# Questions on a Helical Binder for a Halorhabdus Response Regulator

The target is a response regulator from Halorhabdus.

Target sequence: MLADRTQGVDQPDPLVVLVVDDDPAVPDVAATYLEQRLDAVETIAETSPLTALDRVESDPSIDCLVSDYQMPEIDGLELHERVADRRPDLPFILFTATAMADLQRQVAGTGIVAFVQKDGSAETFDQLTAHVEQSAT

Starting binder sequence: QEAFRRDFPLASERLRRLVERAEEADSPDEALEYLLEMFRFLEEVRRAPFSPEELRRFRREFAAEFRAFRELFRRRQ

A model of the two together, with the target as the first chain:
């Protein structure tokens, strides 16, 4: 099928967002919020950063990655480094309960496109939604 | 190692009531407010000094209630 038929199509191709957090409820809540706010989004949930990395390698349809920071095996900064090695242009958003003040130096100078604090407010979930939507454009 | 045993019966009831409120919500925005309450409660539990076994039990209870909640949003679309 022609890849460039988005104009005049009633249903745009969905934005595919990979959400990584070792607590399986977090990807599910984020997915529900994103799907409610955005018309054409699909979410993929992973609880293992290593499995998420494998999926990035095997699924080129992934448009954006949203990741927690504190996870077993490798943290979100190490995951970003490994994702960037494979797909340097894949937008990567940190979505974490860890405060920006505690991560600011480590995030500075990386290719991470956004940091959103996981505080449960509509404001920060709307910020996440905006960054995810902007990643598609 | 002392568990928050007093909180687990209340945790199940609290999650169930949030799903009930979301089912009764007049708008998607109101239902999302209850989703965010569930999220904040989940984060409280993660910060509490629960044992790994208690956290696994909470995850099972949360997953069951969250599936009901997620089906609610799918039906509205």
């Amino acid at each position: 099928m022609l890849a460039d038929r988005t104009q005049g199509v009633d249903q745009p191709d969905p934005l595919v967002v990979l959400v990584v957090d070792d607590d399986p409820a977090v990807p599910d809540v984020a997915a529900t919020y994103l799907e409610q706010r955005l018309d054409a989004v699909e979410t993929i949930a992973e609880t293992s950063p290593l499995t998420a990395l494998d999926r990035v390698e095997s699924d080129p349809s992934i448009d954006c990655l949203v990741s927690d920071y504190q996870m077993p095996e490798i943290d979100g900064l190490e995951l970003h480094e490994r994702v960037a090695d494979r797909r340097p242009d894949l937008p990567f958003i940190l979505f974490t309960a860890t405060a920006m003040a505690d991560l600011q130096r480590q995030v500075a100078g990386t290719g991470i496109v956004a940091f959103v604090q996981k505080d449960g407010s509509a404001e920060t979930f709307d910020q996440l939604t905006a960054h995810v939507e902007q990643s598609a454009t | 190692q002392e568990a928050f045993r007093r909180d687990f019966p209340l945790a199940s009831e609290r999650l169930r009531r949030l799903v009930e409120r979301a089912e009764e919500a007049d708008s998607p925005d109101e239902a999302l407010e209850y989703l965010l309450e569930m999220f904040r409660f989940l984060e409280e539990v993660r910060r509490a000094p629960f044992s790994p076994e208690e956290l696994r039990r909470f995850r099972r209870e949360f997953a069951a209630e969250f599936r009901a909640f997620r089906e609610l949003f799918r039906r509205r679309q």

Nothing here was measured in a lab: the structures are computed, and each effect on binding is called from a structure prediction model's own judgment of the interface.

## The binder's second helix and its tail

Q: The first design carries L36K + R46F + Q77L. In the starting binder, Leu36 on helix 2 sits against the target's Tyr33, Ala122 and Phe125. Arg46, also on helix 2, forms a salt bridge with the target's Asp23, though the target's Lys118 is close by. Gln77, at the tail, hydrogen-bonds to Gln36 and to the backbone of Glu35. What do the three edits do together?

A: They are predicted to weaken binding strongly, and the starting binder remains the current lead. The model settles on no reliable placement, so no new contacts can be read. The set removes a charge pair and puts a lysine among largely nonpolar neighbors, which may both hurt, but the edits cannot be separated.

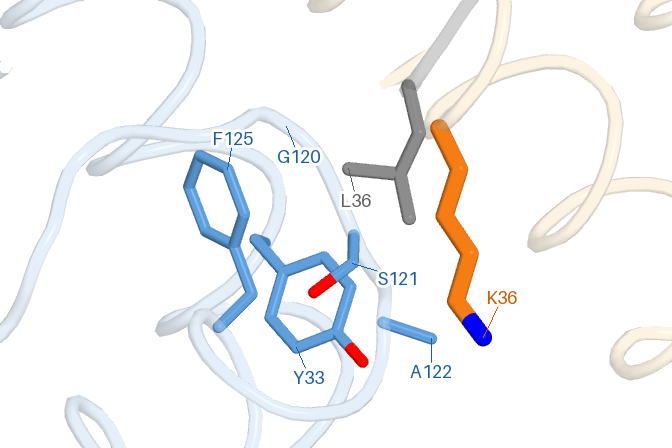
L36K, with the old side chain gray, the new one orange and the target's Tyr33, Gly120, Ser121, Ala122 and Phe125 blue, laid onto the earlier design's pose. Here and below, any dashes link polar atoms that lie close in one sampled model; a bond that most other predictions lack is treated as absent in the text.

Q: The next design has one edit, L42H. Leu42 lies on helix 2, against the target's Ala25. What does histidine do there?

A: The edit is predicted to strengthen binding, and this design becomes the current lead. His42 still rests on Ala25 and adds a hydrogen bond to the target's Asp23, while the binder's Arg46 gives up some packing against that aspartate. A polar ring probably suits a spot that has an acidic residue beside a small nonpolar one.

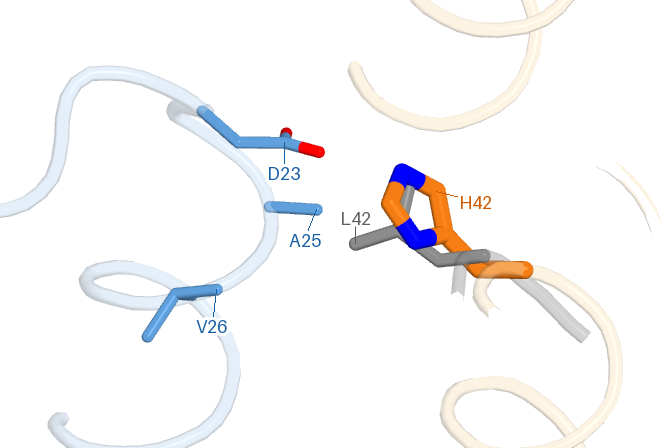
L42H beside the target's Asp23, Ala25 and Val26.

Q: Now take L35F + Q77R. In the current lead, Leu35 on helix 2 touches the target's Val29, Thr32 and Tyr33, and Gln77 only grazes Gln36. Do a larger ring and a positive tail help?

A: Binding is predicted to stay about level, so the current lead stands. Phe35 keeps Val29 and Thr32 but loses Tyr33. Arg77 packs against the target's Glu35 and hydrogen-bonds to its backbone. Elsewhere, the binder's Arg67 gains a salt bridge with Asp28, Phe66 reaches Ala25 and Arg70 reaches Asp28, while Leu32 loses Gln36 and both His42 and Phe62 lose Ala25. The gains and losses may simply offset each other.

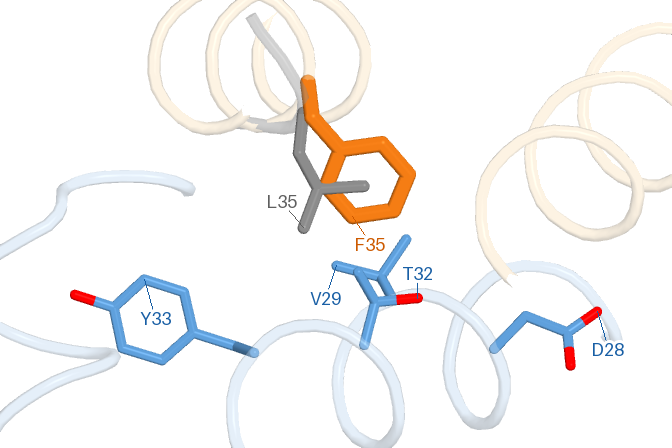
L35F beside the target's Asp28, Val29, Thr32 and Tyr33.

Q: The following design combines H42Y + S51G + Q77R. His42 hydrogen-bonds to the target's Asp23 and rests on Ala25, Ser51 sits in a loop away from the target, and Gln77 makes only slight contact with Gln36. What changes?

A: Very little: the set is predicted neither to strengthen nor to weaken binding, and the current lead is kept. Tyr42 holds the hydrogen bond to Asp23 and packs against both Asp23 and Ala25. Gly51 remains clear of the target, and Arg77 lies against Gln36. Tyrosine, like histidine, is an aromatic side chain that can hydrogen-bond, which may be why it serves similarly.

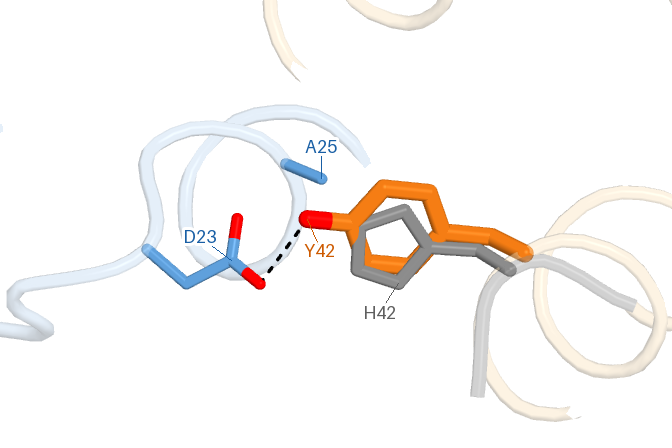
H42Y beside the target's Asp23 and Ala25.

## Where the second and third helices meet the target

Q: L36K returns, this time as L36K + F66I. Leu36 touches the target's Tyr33, Ala122 and Phe125, and Phe66 on helix 3 covers Asp28 and Val29. How does this pair fare?

A: It is predicted to leave binding essentially unchanged, and the current lead stays. Lys36 keeps only Tyr33, whereas Ile66 holds both of its neighbors. The binder's Arg59 gains a salt bridge with Asp22, Arg70 a hydrogen bond to Thr43 and Ala63 a contact with Ala25, while Phe39 loses Val26 and Gly120 and His42 loses Ala25. New polar contacts may be paying for lost nonpolar ones. So L36K need not be ruinous in every setting.

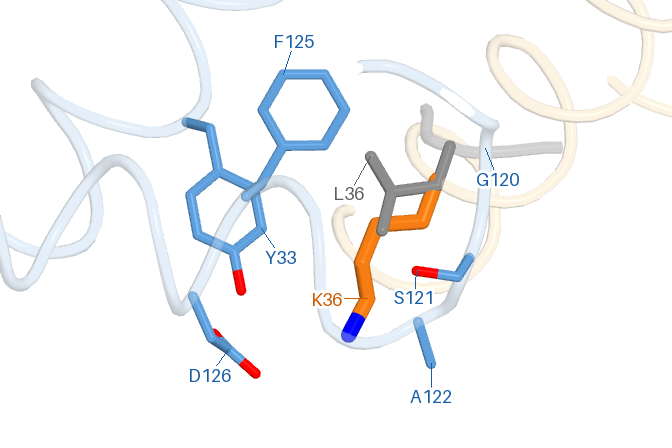
L36K beside the target's Tyr33, Gly120, Ser121, Ala122, Phe125 and Asp126.

Q: R59H stands alone in the next design. Arg59, on helix 3, packs against the target's Asp23. Does the shorter ring matter?

A: No clear effect is predicted, and the current lead is unchanged. His59 has only marginal contact with Asp23 and Pro24, while the binder's Phe66 picks up Ala25. The original arginine contact was probably contributing little.

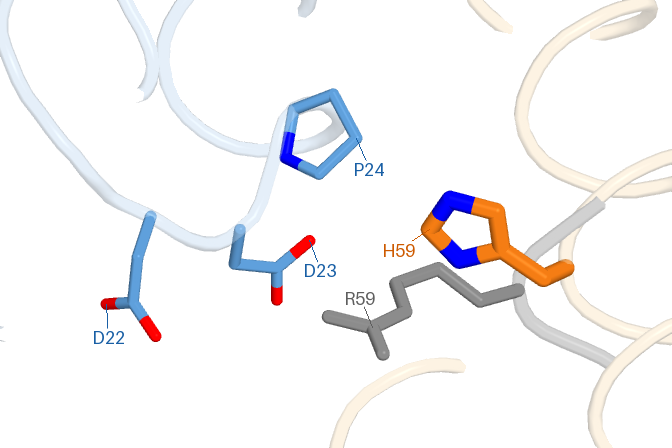
R59H beside the target's Asp22, Asp23 and Pro24.

Q: L32Q is also a lone edit. Leu32, on helix 2, leans on the target's Tyr33 and Gln36. Can a polar side chain replace it?

A: It can, by this prediction: binding is expected to hold about steady, without displacing the current lead. Gln32 remains against Tyr33, leaves Gln36 and hydrogen-bonds to the target's Arg37. One polar contact seems to make up for the lost nonpolar one.

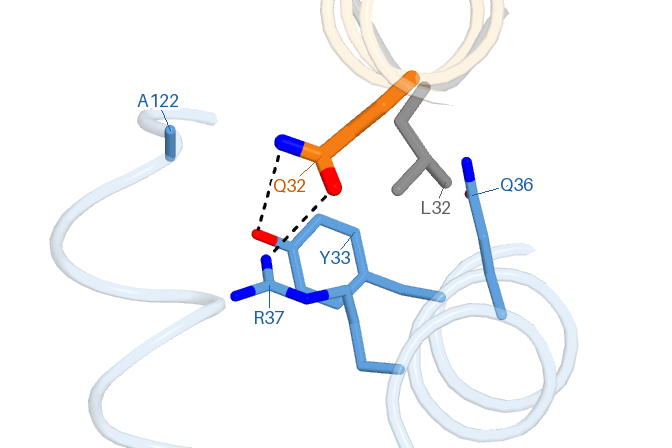
L32Q beside the target's Tyr33, Gln36, Arg37 and Ala122.

Q: Three positions change in L32Y + F62L + F66L. Leu32 touches the target's Tyr33 and Gln36, Phe62 on helix 3 covers Ala25 and Val29, and Phe66 covers Asp28 and Val29. What is the combined effect?

A: The design is predicted to weaken binding strongly, so it is not carried forward. Yet Tyr32 touches Tyr33, Gln36 and Arg37 and hydrogen-bonds to Gln36. Leu62 keeps Ala25 but not Val29, Leu66 keeps both neighbors, and the binder's Phe69 gains Thr32. These contacts do not account for so large a drop. Loss of aromatic bulk on helix 3 is one possibility, but no edit can be singled out.

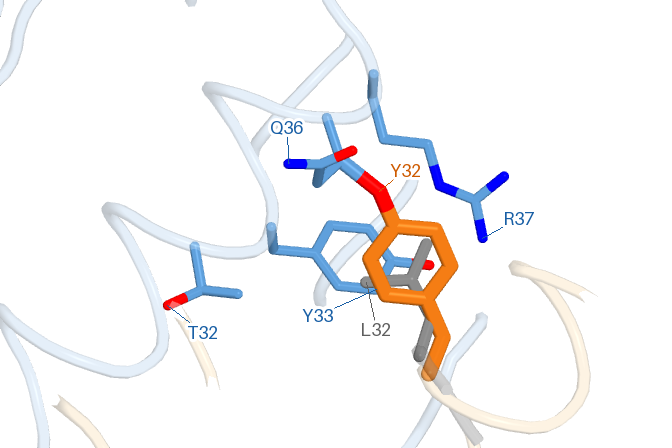
L32Y beside the target's Thr32, Tyr33, Gln36 and Arg37.

Q: Next comes R59Y + R70Y + Q77E. Arg59 packs against the target's Asp23, Arg70 on helix 3 skims Asp28, Ala31 and Thr32, and Gln77 just reaches Gln36. What follows from replacing two arginines and adding an acid?

A: The set is predicted to weaken binding, and the current lead survives. Tyr59 and Glu77 make no lasting contact with the target, though Tyr70 packs against Asp28 and Val29. The backbone of the binder's Phe73 gains a hydrogen bond to Gln36, but His42 loses its hydrogen bond to Asp23, Phe62 loses Ala25 and Phe66 loses Asp28. Removing positive charge near the target's acidic residues may be part of the cost, shared among the edits in unknown proportion.

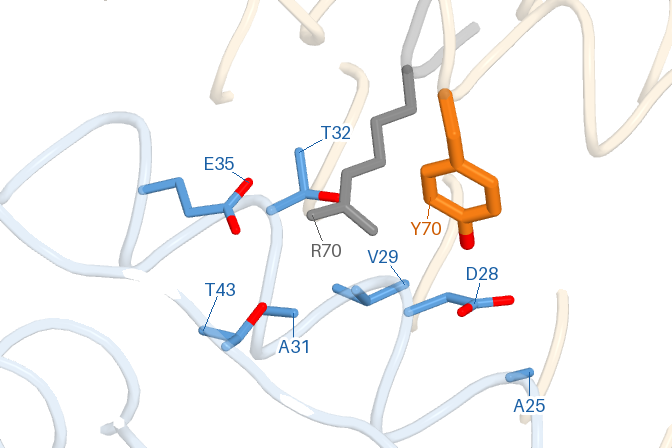
R70Y beside the target's Ala25, Asp28, Val29, Ala31, Thr32, Glu35 and Thr43.

## Around the target's Phe125 and Arg37

Q: F39Q tests one position by itself. Phe39, on helix 2, is surrounded by the target's Val26, Val29, Gly120 and Phe125. What happens when the ring gives way to an amide?

A: This single edit is predicted to weaken binding strongly, and the current lead remains. Gln39 still meets Val29 and Phe125 but loses Val26 and Gly120, and the binder's neighboring Arg40 loses its hydrogen bond to the backbone of Gly120. A polar side chain is probably a poor match for such nonpolar surroundings.

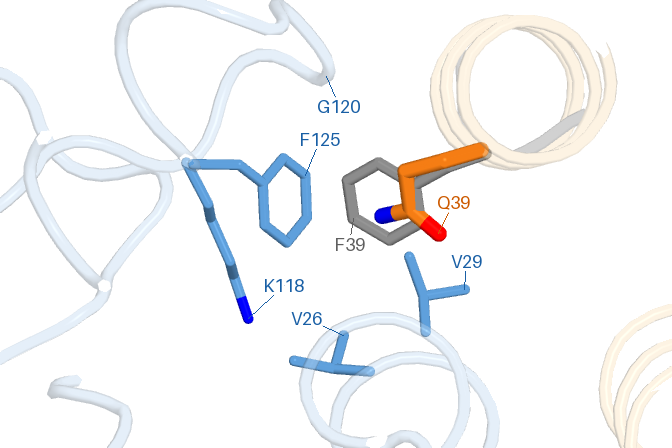
F39Q beside the target's Val26, Val29, Lys118, Gly120 and Phe125.

Q: E2P + D29E follows. In the current lead, neither Glu2, near the start of the chain, nor Asp29, on helix 2, holds a lasting contact with the target. Can the pair matter?

A: It is predicted to strengthen binding, and the design becomes the current lead, carrying L42H along with both new edits. Glu29 forms a salt bridge with the target's Arg37, while Pro2 stays out of contact. The binder's Arg59 and Arg74 also gain salt bridges, with Asp22 and Glu35. Glutamate's extra length may help it reach Arg37, though E2P was not tested apart from it.

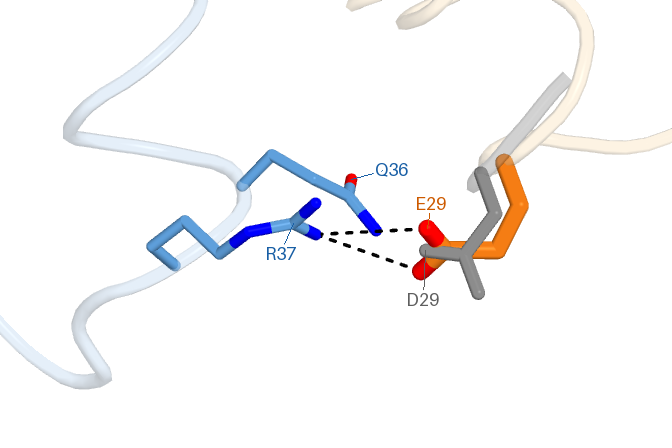
D29E beside the target's Gln36 and Arg37.

Q: Consider L35F + R59Y + F73L. Leu35 rests on the target's Val29 and Thr32. Arg59 now has salt bridges with Asp22 and Asp23, and Phe73 on helix 3 covers Thr32 and Gln36. What is the outcome?

A: A large weakening of binding is predicted, leaving the current lead in place. Phe35 keeps its two neighbors, but Tyr59 has only faint contact with Asp23 and Leu73 loses Thr32. Phe62 loses Ala25 and Val29, Phe66 swaps Asp28 for Ala25, and Glu43 comes near the like-charged Asp23, against one new hydrogen bond from Arg70 to Thr43. Lost charge pairing and lost aromatic surface may both contribute.

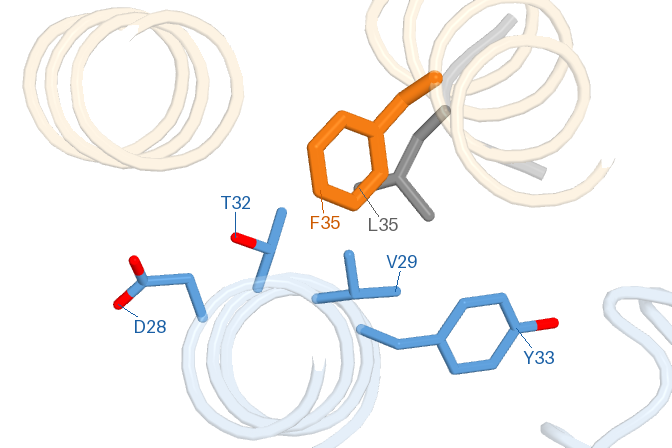
L35F beside the target's Asp28, Val29, Thr32 and Tyr33.

Q: L32E + L36M + R74Y changes both helices. Leu32 touches the target's Tyr33 and Gln36, Leu36 touches Tyr33, Ser121, Ala122 and Phe125, and Arg74 on helix 3 has a salt bridge with Glu35. Does the new mixture work?

A: It is predicted to weaken binding, so nothing is carried forward. Glu32 does form a salt bridge with Arg37 and a hydrogen bond to Tyr33, and Met36 loses only Ser121. Tyr74 packs against Thr32 and Gln36 but gives up the charge pair with Glu35. Around them, Phe73 loses Thr32 and Gln36, Arg70 loses a hydrogen bond to Thr32, and Arg46 nears the like-charged Lys118. The new charge pair apparently does not cover these combined losses.

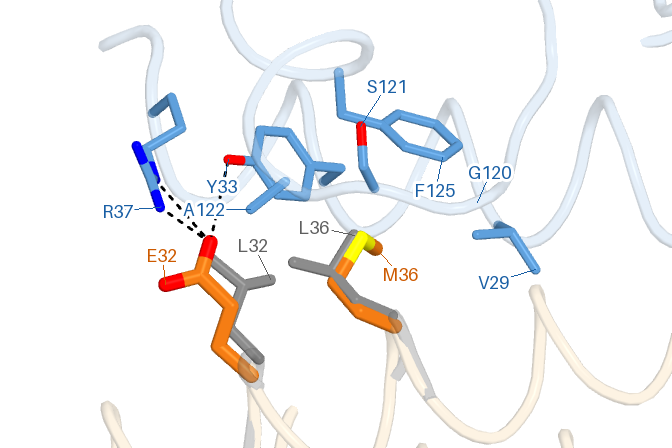
L36M and L32E beside the target's Val29, Tyr33, Arg37, Gly120, Ser121, Ala122 and Phe125.

Q: L32F + F66L moves an aromatic ring from one helix to the other. Leu32 touches the target's Tyr33 and Gln36, while Phe66 covers Asp28, Val29 and Thr32. Is the exchange even?

A: Far from it: the pair is predicted to weaken binding strongly, and the current lead holds. Phe32 keeps Gln36 but loses Tyr33, and Leu66 loses Thr32, although Phe69 gains it. Arg59 loses its salt bridge with Asp22, and Arg46 sits near Lys118. The smaller side chain at 66 may cover less of the target, but the two edits are not separated here.

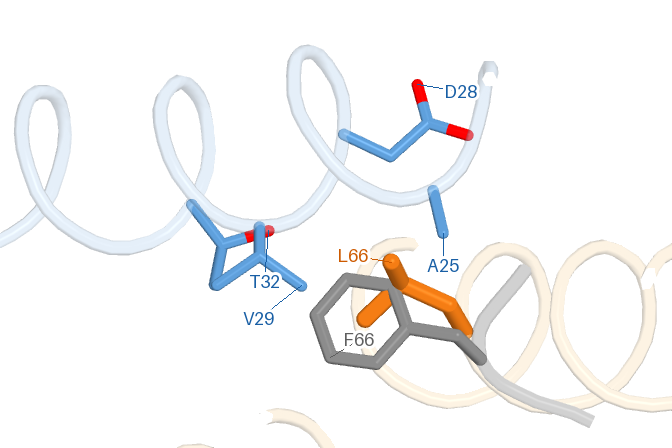
F66L beside the target's Ala25, Asp28, Val29 and Thr32.

Q: What of F39L + E43A + R70M? Phe39 is in contact with the target's Val26, Val29, Lys118, Gly120 and Phe125. Glu43, on helix 2, only brushes Ala97 and Lys118. Arg70 has salt bridges with Asp28 and Glu35 and a hydrogen bond to Thr32.

A: Binding is predicted to weaken strongly, and the current lead stays. With no trustworthy placement from the model, the new contacts are unknown. Losing the positive charge at 70 and the ring at 39 are both plausible causes, but the set does not tell them apart.

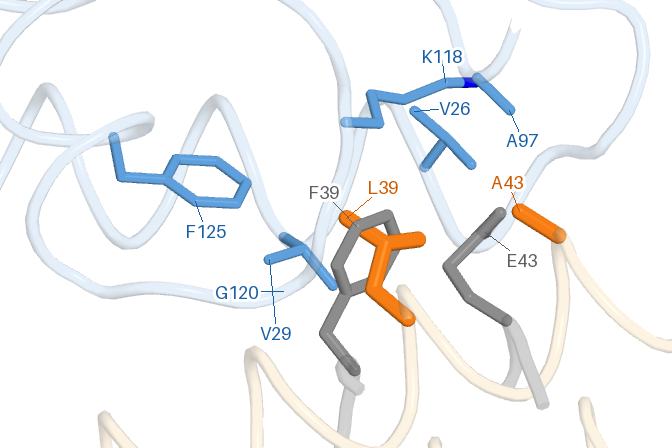
F39L and E43A beside the target's Val26, Val29, Ala97, Lys118, Gly120 and Phe125.

## Along the target's helix from Ala25 to Arg37

Q: R59N + F66M alters helix 3 twice. Arg59 pairs with the target's Asp22 and Asp23, and Phe66 covers Asp28, Val29 and Thr32. How costly is that?

A: Hardly at all, since binding is predicted to stay roughly where it was. The current lead is retained. Asn59 leaves the target, and Met66 keeps Asp28 and Val29 but not Thr32. Arg74 loses its salt bridge with Glu35, while Leu35 gains Tyr33, Arg46 gains Asp23 and Glu43 moves near that same aspartate. Methionine, being nonpolar and fairly large, may fill in well enough for the ring.

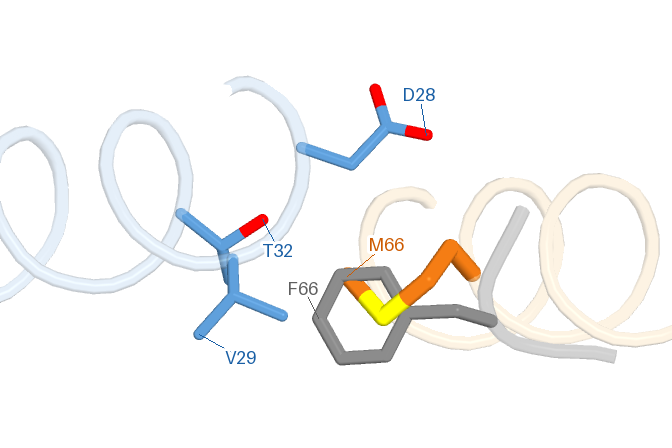
F66M beside the target's Asp28, Val29 and Thr32.

Q: L32F now appears alone. Leu32 touches the target's Tyr33 and Gln36. What does the ring do without F66L?

A: It is predicted to weaken binding, so the current lead is kept. Phe32 touches Tyr33, Gln36 and Arg37, more than leucine did, so the contacts do not explain the loss; the larger ring may simply fit poorly. From this same lead, L32F + F66L is predicted to be more harmful still, which suggests that F66L adds a cost of its own.

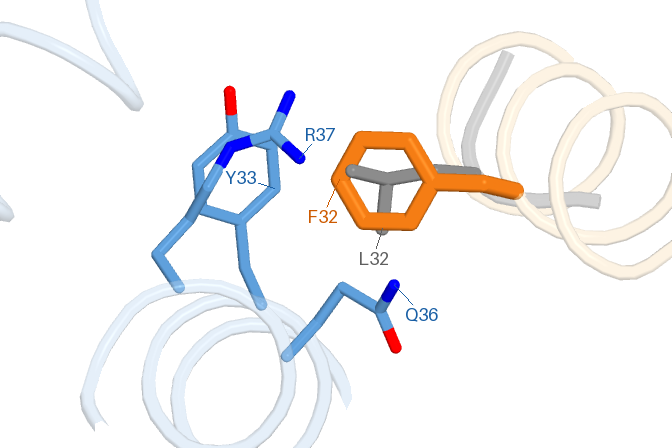
L32F beside the target's Tyr33, Gln36 and Arg37.

Q: F62L is likewise tested alone. Phe62, on helix 3, covers the target's Ala25 and Val29. Is leucine enough?

A: Apparently not, as the edit is predicted to weaken binding and the current lead stands. Leu62 has no lasting contact with the target. Phe66 gains Ala25 but loses Asp28 and Thr32, and Arg70 loses its hydrogen bond to Thr32. The smaller side chain probably cannot cover what the ring covered.

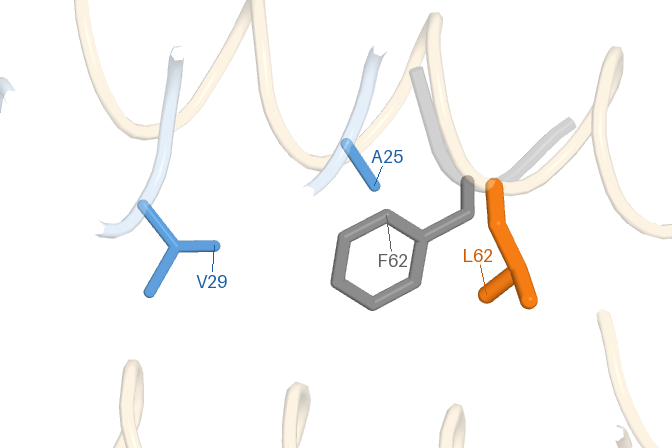
F62L beside the target's Ala25 and Val29.

Q: F66H + F69L + Q77R is the next set. Phe66 covers the target's Asp28, Val29 and Thr32, Phe69 on helix 3 has no lasting contact, and Gln77 only grazes Gln36. What do the three bring?

A: Together they are predicted to strengthen binding, and the design becomes the current lead. His66 still packs against Asp28 and Val29 and adds hydrogen bonds to Thr32 and to the backbone of Asp28. Leu69 stays out of contact, and Arg77 packs against Gln36. Arg46 regains a salt bridge with Asp23 and Leu35 gains Tyr33, while His42 loses its hydrogen bond to Asp23, Arg59 loses contacts with Asp22 and Asp23, and Glu43 nears Asp23. The polar contacts of His66 are a likely source of the gain, though the edits were not tested singly.

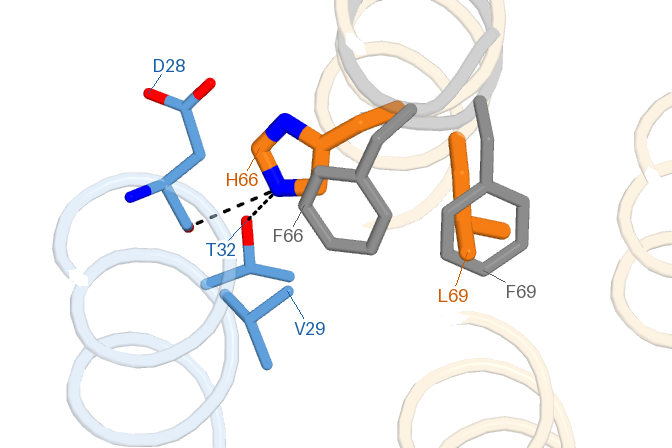
F66H and F69L beside the target's Asp28, Val29 and Thr32.

That last design is the overall best, carrying E2P, D29E, L42H, F66H, F69L and Q77R, and it is predicted to bind far more strongly than the starting binder.

Final binder sequence: QPAFRRDFPLASERLRRLVERAEEADSPEEALEYLLEMFRFHEEVRRAPFSPEELRRFRREFAAEHRALRELFRRRR

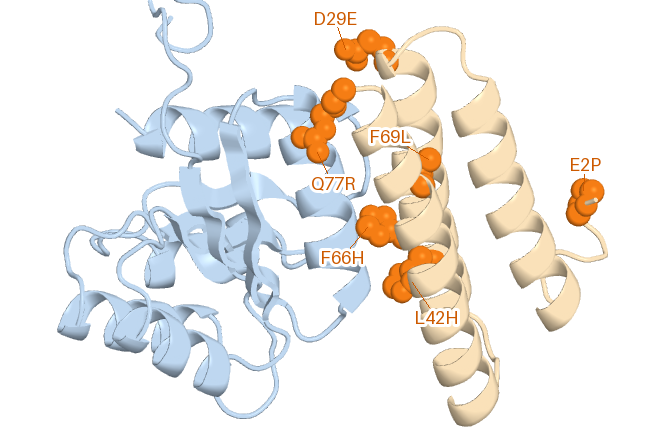
The whole final complex, with the target pale blue, the binder pale orange and the side chains that differ from the start shown as orange spheres.

## What this target wants from a binder

The predictions favor an aromatic side chain at binder position 39, set among the target's Val26, Val29 and Phe125; glutamine alone there is predicted to be very costly. Position 62 also favors phenylalanine over leucine, against Ala25 and Val29. Position 32 accepts leucine or glutamine beside Tyr33 and Gln36, but phenylalanine is predicted to weaken binding.

Near the target's Asp23 and Asp28, the predictions favor side chains that combine some packing with hydrogen bonding: histidine at 42, with tyrosine a likely equal, and histidine at 66, although that edit came with two others. Isoleucine and methionine at 66 look tolerable in their pairs, while leucine looks doubtful.

Charge should oppose charge. Glutamate at 29 suits Arg37, and arginines at 46, 70 and 74 can face the target's acidic residues, though no edit at these positions was tested alone. Arg59 seems dispensable, since histidine there is predicted to change little. Lysine at 36 remains uncertain, with one poor result and one neutral one, both in company. What the predictions advise against most clearly is trading the rings at 39 and 62 for something polar or smaller.